# An antibody Fv against a thioredoxin family protein

The target is a thioredoxin family protein from Cytophagales, and the sequence shown may be one domain of it.

Target sequence: MKKASATQPNTALRSAQSAVLLIFFMPANLNTHPHRALLTALAESIQAQFGSHLRVLQIDEVENPDVMSSFGITETPTFVLVKQGVELWRQVGICTEKVLVSLIRQHLTDNK

The starting antibody Fv: VH: QVQLQESGPGLVAPSQSLSITCTVSGFPLRYYPINWVRQPPGKGLEWLGMIASDGITEYNSALKSRLSISKDNSKSQVFLKMNSLHTDDTARYYCARLRNYGMAYWGQGTTVTVSS VL: DIVLTQSPASLSASVGETVTITCRASGNVKKLLAWYQQKQGKSPQLLVYYASSLADGVPSRFSGSGSGTQYSLKINSLQPDDFGSYYCQHQYTPPTFGGGTKLEIK

Co-folded model of the target and the binder:
């Protein structure tokens, strides 16, 4: 059920925002450190473009193993758009900022 | 096992249209972008376009007016259509999927010859 | 669109040699650069992603490096199985491939 996350003790993702973009990535280490910086820059750009319509959160395995497991994340990066506890969309693998912005806009404007 | 397999017409006449199907298995197509790449005989790889998880497409700018990519998630199939074929469109056509930051999974490719 | 220029276009080398292939981008691709190997009649195989990260199963004698507009693939101690064509590709928008480098046995 896509609504299972609605009952988690840490519900900040759902109680404070109407839409949340979750960006899942591997924990920082020597092999993944440059990738984290790329994703952080992407997250900041997306957050700036969408303002109060979207909350962008970066999720890693070390800090949030239960969230990783709950969403069934097996490859990173993975992008998941959630609104009011319901997953609207996900994409596995890196995508360009232009494509990601377009995907987010489509789902936020298609919100009925 | 992640697998991709292309199926196309083999021989097509100039000015007609090309249609190729990429059938995927081992992953849920709905969540994964699929890329199309071609390779003319004896030449290099040329990116054609991609379809994102939710159906948004992006195309090679030189070919954009002739290309269309679509998919059917329920059939695990991605479709490439190219209109107004020239003999220069003779190539091996591939579909590919990313893993991390690179195209790790490729189909075997299907050869399309554009000739009278 | 960003153009990738590979050099050399072809290269002859002996088993046991070390070779370097270069890829120059017409604009900054921010390390979103991959390398592929393609053997005659086969599909491309991913070797390197994000400039320097080895794909699963790729021997450590392969290494990638670079940033900005300048990237390289180095192959130490060439093996018979390493001969074929090599392509760089960026994953900026839109992704494009380099022209390729054909590596032949001497």
């Amino acid at each position: 059920m896509k609504k299972a996350s609605a009952t988690q003790p840490n519900t900040a993702l759902r109680s404070a925002q109407s839409a949340v973009l979750l960006i899942f990535f591997m924990p920082a280490n020597l092999n993944t450190h440059p990738h984290r910086a790329l994703l952080t820059a992407l997250a900041e750009s997306i957050q700036a473009q969408f303002g109060s319509h979207l909350r962008v959160l970066q999720i890693d395995e070390v800090e949030n193993p239960d969230v990783m497991s709950s969403f069934g994340i097996t490859e990173t990066p993975t992008f998941v758009l959630v609104k009011q506890g319901v997953e609207l969309w996900r994409q596995v693998g890196i995508c360009t900022e232009k494509v990601l912005v377009s995907l987010i806009r489509q789902h936020l404007t298609d919100n009925k | 096992q992640v697998q991709l397999q292309e199926s196309g017409p083999g021989l097509v006449a100039p000015s007609q249209s090309l249609s190729i199907t990429c059938t995927v298995s081992g992953f849920p197509l709905r969540y994964y972008p699929i890329n199309w790449v071609r390779q003319p005989p004896g030449k290099g790889l040329e990116w054609l376009g991609m379809i994102a998880s939710d159906g948004i497409t992006e195309y090679n700018s030189a070919l954009k007016s002739r290309l269309s990519i679509s998919k059917d998630n329920s059939k695990s199939q991605v479709f490439l259509k190219m209109n107004s074929l020239h003999t220069d469109d003779t190539a091996r056509y591939y579909c590919a999927r990313l893993r991390n930051y690179g195209m790790a999974y490729w189909g075997q490719g299907t050869t399309v010859t554009v000739s009278s | 669109d960003i153009v990738l220029t590979q050099s050399p276009a072809s290269l002859s080398a002996s088993v046991g040699e070390t070779v370097t292939i270069t890829c120059r981008a017409s604009g900054n691709v921010k390390k979103l650069l991959a390398w592929y190997q393609q053997k005659q009649g086969k599909s491309p195989q991913l070797l390197v992603y994000y400039a320097s990260s080895l794909a699963d199963g790729v021997p450590s004698r392969f290494s990638g490096s670079g940033s900005g507009t300048q990237y390289s693939l180095k192959i130490n101690s060439l093996q018979p199985d390493d001969f074929g064509s090599y392509y760089c590709q960026h994953q900026y928008t839109p992704p494009t491939f380099g022209g390729g480098t054909k590596l032949e046995i001497k």

The site centres on a target strand, W89 to V92, and the following loop containing I94. Around them lie a loop bearing E75 and P77 and helical surfaces carrying H35, L38, V99 and L103. Numbering is sequential along each chain, and residues marked heavy or light belong to the antibody.

All structures and binding outcomes here come from a prediction model, not from measurement. Each trial is compared with the parent sequence, the best design up to that point.

## 1. Heavy P33Y/R97T

Heavy P33Y/R97T underperforms severely in silico. In the parent sequence, heavy P33 in CDR-H1 rests against target Q91, and heavy R97 in CDR-H3 forms a salt bridge with target E75. Threonine cannot supply that charge, and tyrosine needs more room than proline. The variant cannot be placed reliably, leaving the cause open.

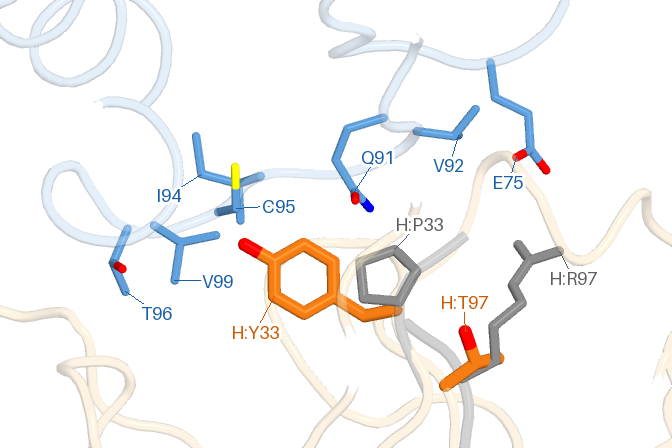
Heavy P33Y/R97T near target E75 and Q91, with old side chains gray, new ones orange and target residues blue. In every panel, a dashed line is a polar contact in that particular model; the text counts only contacts that most of the models share.

## 2. Heavy P33Y/D54G

With heavy P33Y/D54G, the modelled interface is about as good as before. The tyrosine keeps target Q91 and also reaches C95 and V99. In CDR-H2, glycine gives up the aspartate's packing against target W89, L103 and H107 and its hydrogen bond to H107. Gains and losses may cancel, and the parent sequence stays. Since tyrosine can fit, R97T becomes the likelier cause in trial 1.

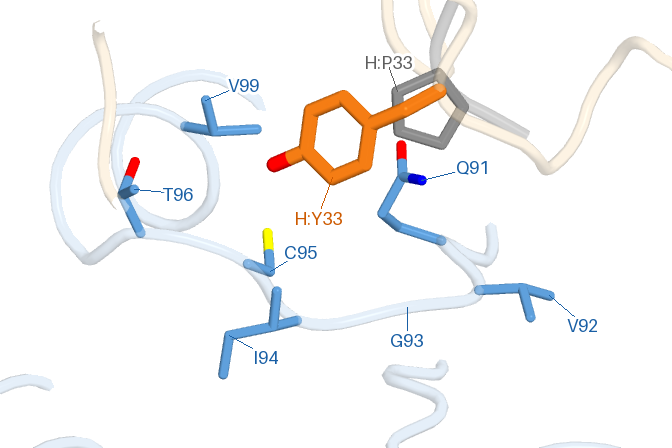
Heavy P33Y beside target Q91, C95 and V99.

## 3. Heavy R97H/R99Y

Heavy R97H/R99Y is far inferior by the score. Both CDR-H3 arginines form salt bridges with target E75 in the parent sequence. The histidine makes no lasting contact, while the tyrosine lies against E75 and hydrogen-bonds to it. A neutral donor appears to be a poor substitute for positive charge beside this carboxylate.

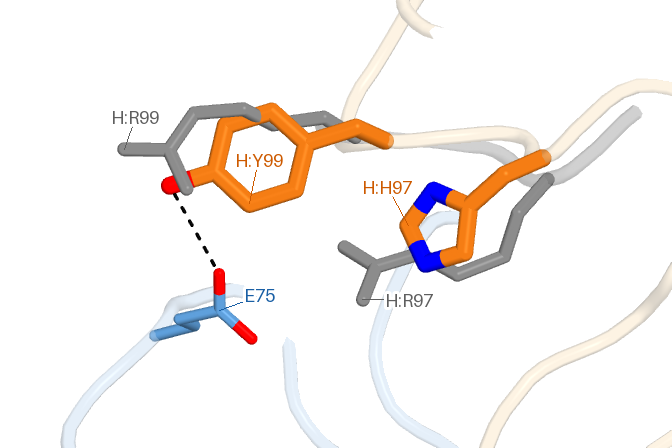
Heavy R97H/R99Y with target E75.

## 4. Heavy D54W and light S53N

Heavy D54W with light S53N is predicted to bind more tightly and becomes the parent sequence. The tryptophan lies against target W89 and H107, exchanging the aspartate's hydrogen bond to H107 for one to the backbone of L88. Light position 53, in CDR-L2, goes from grazing target N31 and H35 to no stable contact. A large ring plausibly suits the aromatic W89, although neither replacement is tested alone.

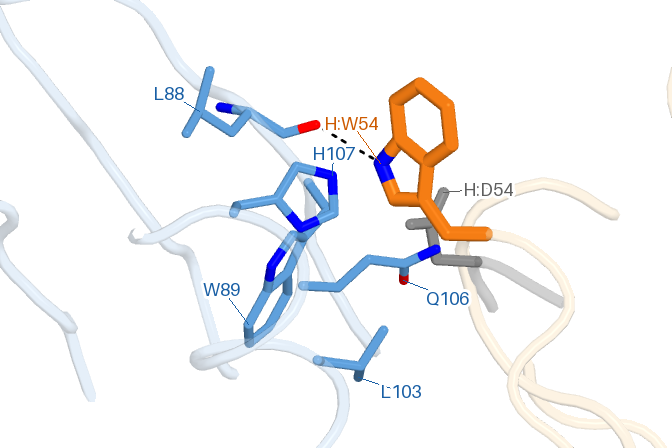
Heavy D54W among target L88, W89 and H107.

## 5. Heavy Y32K and light N53G

The modelled interface deteriorates sharply with heavy Y32K and light N53G, and no dependable pose emerges. Heavy Y32 covers target V92 in the parent sequence, whereas light N53 has no persistent partner. Putting a charged chain where a ring meets valine is the more evident liability, but glycine could also loosen CDR-L2.

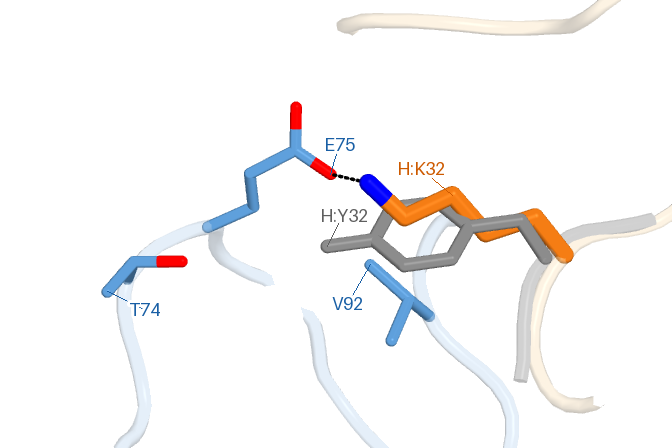
Heavy Y32K near target T74, E75 and V92.

## 6. Heavy W54Q/I56Q

Heavy W54Q/I56Q outperforms the parent sequence in silico and takes its place. Heavy Q54 loses the bond to the target L88 backbone and the contact with H107, but packs against W89 and L103. Heavy Q56 retains the isoleucine's contacts with target S102 and L103 and adds a hydrogen bond to Q106. Glutamine may suit this mixed surface by pairing a nonpolar stem with a polar tip. Evidently position 54 does not require a ring.

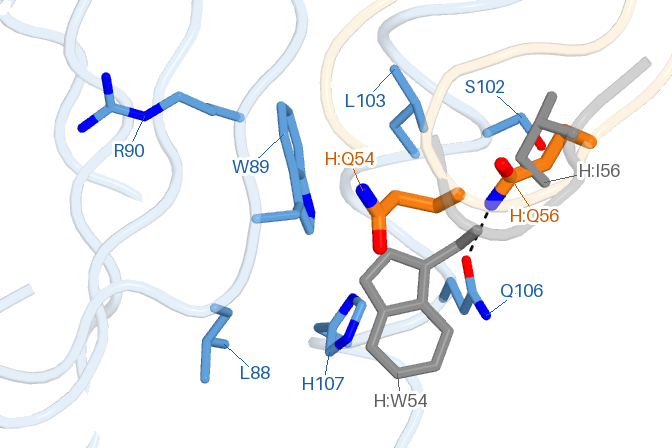
Heavy W54Q/I56Q facing target W89, S102, L103 and Q106.

## 7. Heavy N100G and light Y50F

Heavy N100G with light Y50F is superior by the score, and both replacements are carried forward. Glycine sacrifices the asparagine's hydrogen bond to the target T76 backbone but preserves the main-chain bond with I94. Light F50 keeps target P34 and H35 and adds L38. Glycine may let CDR-H3 settle more comfortably, and phenylalanine is a natural partner for leucine, but their contributions cannot be separated.

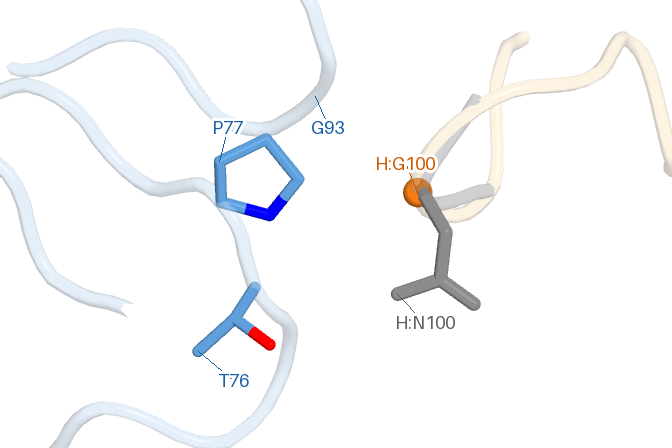
Heavy N100G near target T76, P77 and G93.

## 8. Heavy S53V/R99K

Predicted binding is essentially unchanged by heavy S53V/R99K, and the parent sequence is kept. Valine loses the serine hydroxyl's hydrogen bonds to target Q91 and the R90 backbone, but keeps the main-chain bond to Q91 and packs along W89 to Q91. Lysine only brushes target E75. The second salt bridge therefore seems dispensable while heavy R97 remains, unless the new packing masks its loss.

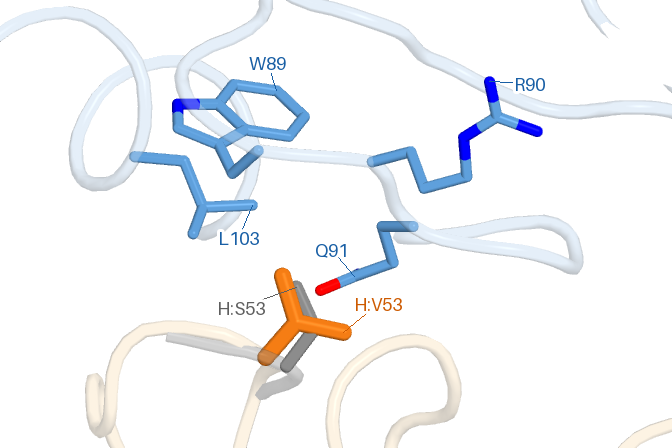
Heavy S53V against target W89, R90 and Q91.

## 9. Heavy G100I and light Q91L

Heavy G100I with light Q91L is predicted to bind more weakly. The main-chain bond from heavy position 100 to target I94 disappears, as does the packing of heavy L98 against target G93 and I94. Light position 91 loses only a marginal contact with target I94 and T96. A branched side chain probably disturbs the close approach of CDR-H3.

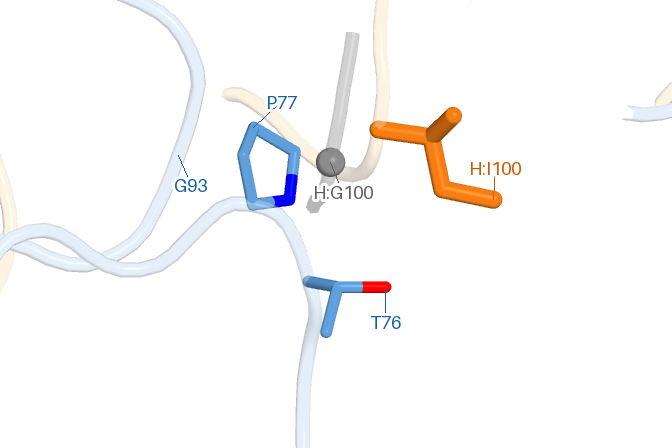
Heavy G100I near target T76, P77 and G93.

## 10. Heavy Y31M/P33S

Heavy Y31M/P33S performs about equally in silico and is not adopted. Like tyrosine, methionine lies against target R90 and makes a backbone-to-backbone hydrogen bond with V92, which needs no particular side chain. Serine trades the proline's packing against target Q91 for a hydrogen bond, apparently an even exchange.

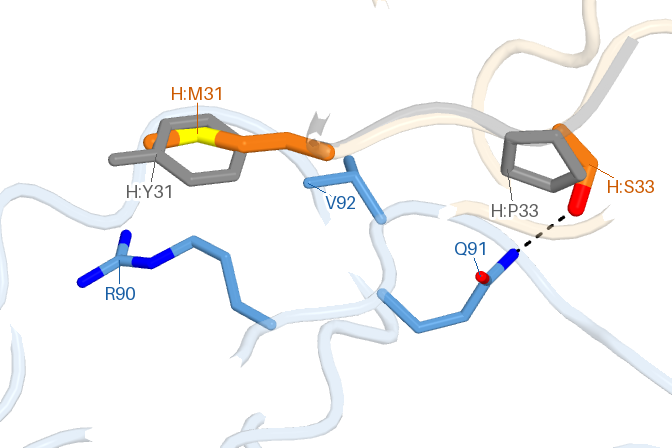
Heavy Y31M/P33S along target R90, Q91 and V92.

## 11. Light L32W/F50T

Light L32W/F50T is level with the parent sequence by the score and is set aside. In CDR-L1, tryptophan covers the same target residues as leucine, L38 and I94. Threonine loses target P34, but still meets H35 and L38 and hydrogen-bonds to H35. This edge appears to accept different shapes that keep its nonpolar surface covered.

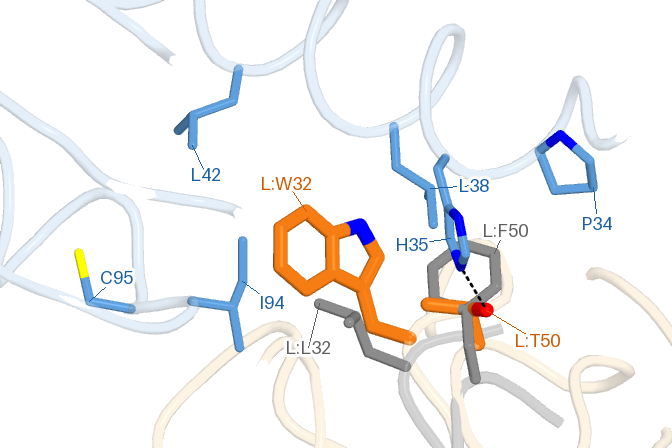
Light L32W/F50T near target P34, H35, L38 and I94.

## 12. Heavy Y31N/Y101K

With heavy Y31N/Y101K, predicted binding is much weaker. Asparagine preserves the contacts with target R90 and V92. Lysine, however, merely skims target T76, whereas heavy Y101 sits against H35, P77 and I94. Neighbouring heavy L98 also loses its packing. The departure of the ring from this largely nonpolar patch is the likely cause.

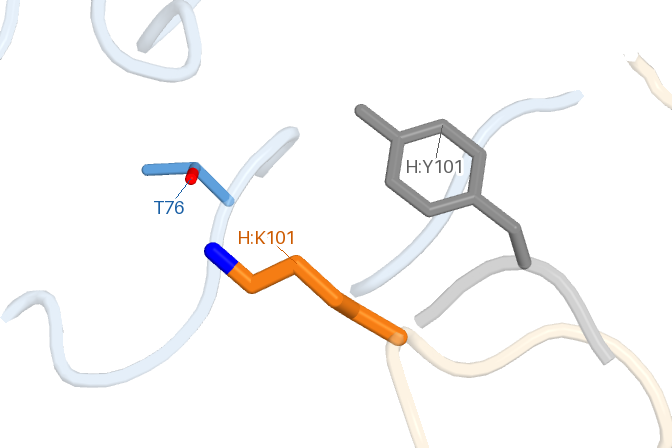
Heavy Y101K near target T76, with the old binder laid onto the new pose.

## 13. Heavy S53E/G100Y

Heavy S53E/G100Y causes a large deterioration of the modelled interface, leaving no trustworthy pose. In the parent sequence, both small residues hydrogen-bond to the target: heavy S53 to R90 and Q91, and heavy G100 to I94. Either larger side chain could obstruct that approach.

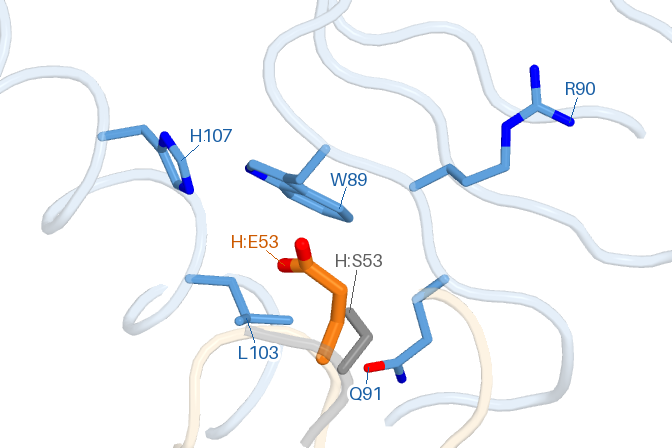
Heavy S53E near target W89, R90 and Q91.

## 14. Heavy E58R/Y101F

Heavy E58R/Y101F falls far below the parent sequence in silico, and its placement is uncertain. Arginine reverses the charge of heavy E58, which lies against target V99 in CDR-H2. Phenylalanine retains the ring that meets target H35, P77 and I94, removing only the hydroxyl. The earlier contacts do not explain so large a loss.

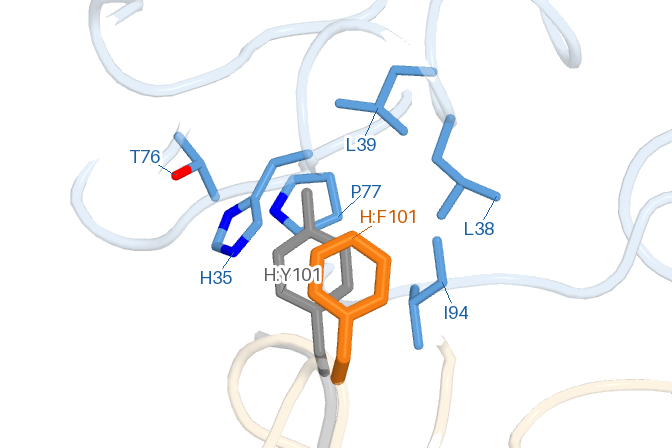
Heavy Y101F near target H35, P77 and I94, with the variant laid onto the earlier design's pose.

## 15. Heavy Y31R/Q56I

Heavy Y31R/Q56I is predicted to bind about as tightly as the parent sequence, which is retained. Arginine keeps the packing against target R90 and the backbone bond with V92, despite bringing like charges together. Isoleucine packs against target S102, L103 and Q106 without the hydrogen bond, suggesting that this bond is not essential.

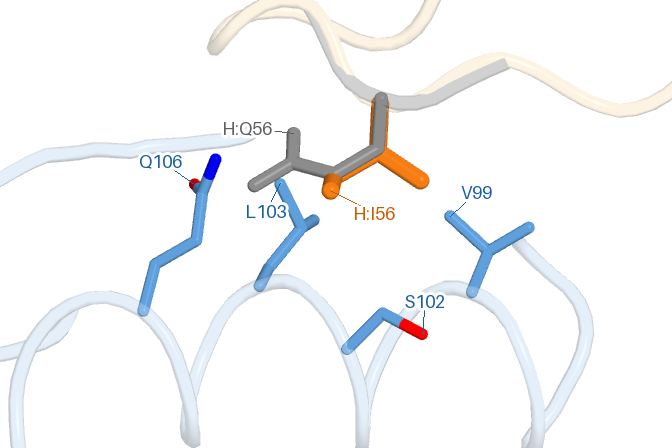
Heavy Q56I facing target S102, L103 and Q106.

## The resulting design

The best design comes from trial 7 and carries heavy D54Q/I56Q/N100G and light Y50F/S53N. It is far superior to the start by the score, and its interface is predicted with confidence. In its model, light N53 also hydrogen-bonds to target H35.

Final sequence: VH: QVQLQESGPGLVAPSQSLSITCTVSGFPLRYYPINWVRQPPGKGLEWLGMIASQGQTEYNSALKSRLSISKDNSKSQVFLKMNSLHTDDTARYYCARLRGYGMAYWGQGTTVTVSS VL: DIVLTQSPASLSASVGETVTITCRASGNVKKLLAWYQQKQGKSPQLLVYFASNLADGVPSRFSGSGSGTQYSLKINSLQPDDFGSYYCQHQYTPPTFGGGTKLEIK

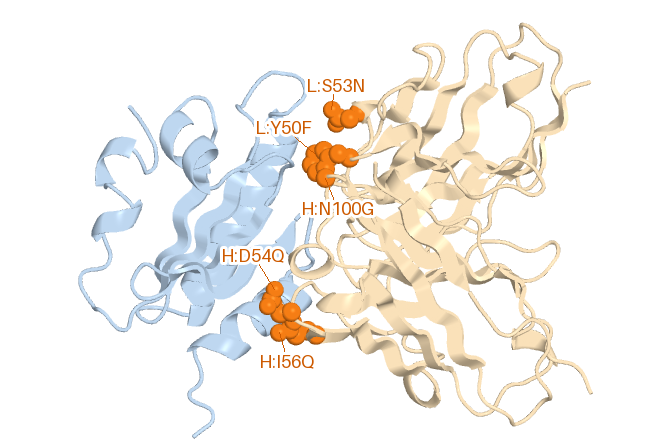
The final complex, with the target pale blue, the binder pale orange and side chains that differ from the start as orange spheres.

## What the predictions favor

The predictions favor a CDR-H3 with positive charge facing target E75, especially arginine at heavy 97, glycine at heavy 100 bonding to the I94 backbone, and tyrosine at heavy 101 against H35, P77 and I94. Along the target strand, they favor an aromatic heavy 32 over V92 and a small heavy 53 beside Q91. Glutamines at heavy 54 and 56 suit the surface around target W89 and L103, while nonpolar contact from light 32 and 50 suits L38. Heavy 31 and 33 allow more variety.

The changes to avoid are removing heavy R97, adding bulk at heavy 100, and putting charge at heavy 32, 53 or 101. Heavy E58R/Y101F is also disfavored. Because every trial pairs two replacements, these preferences for individual positions remain inferences.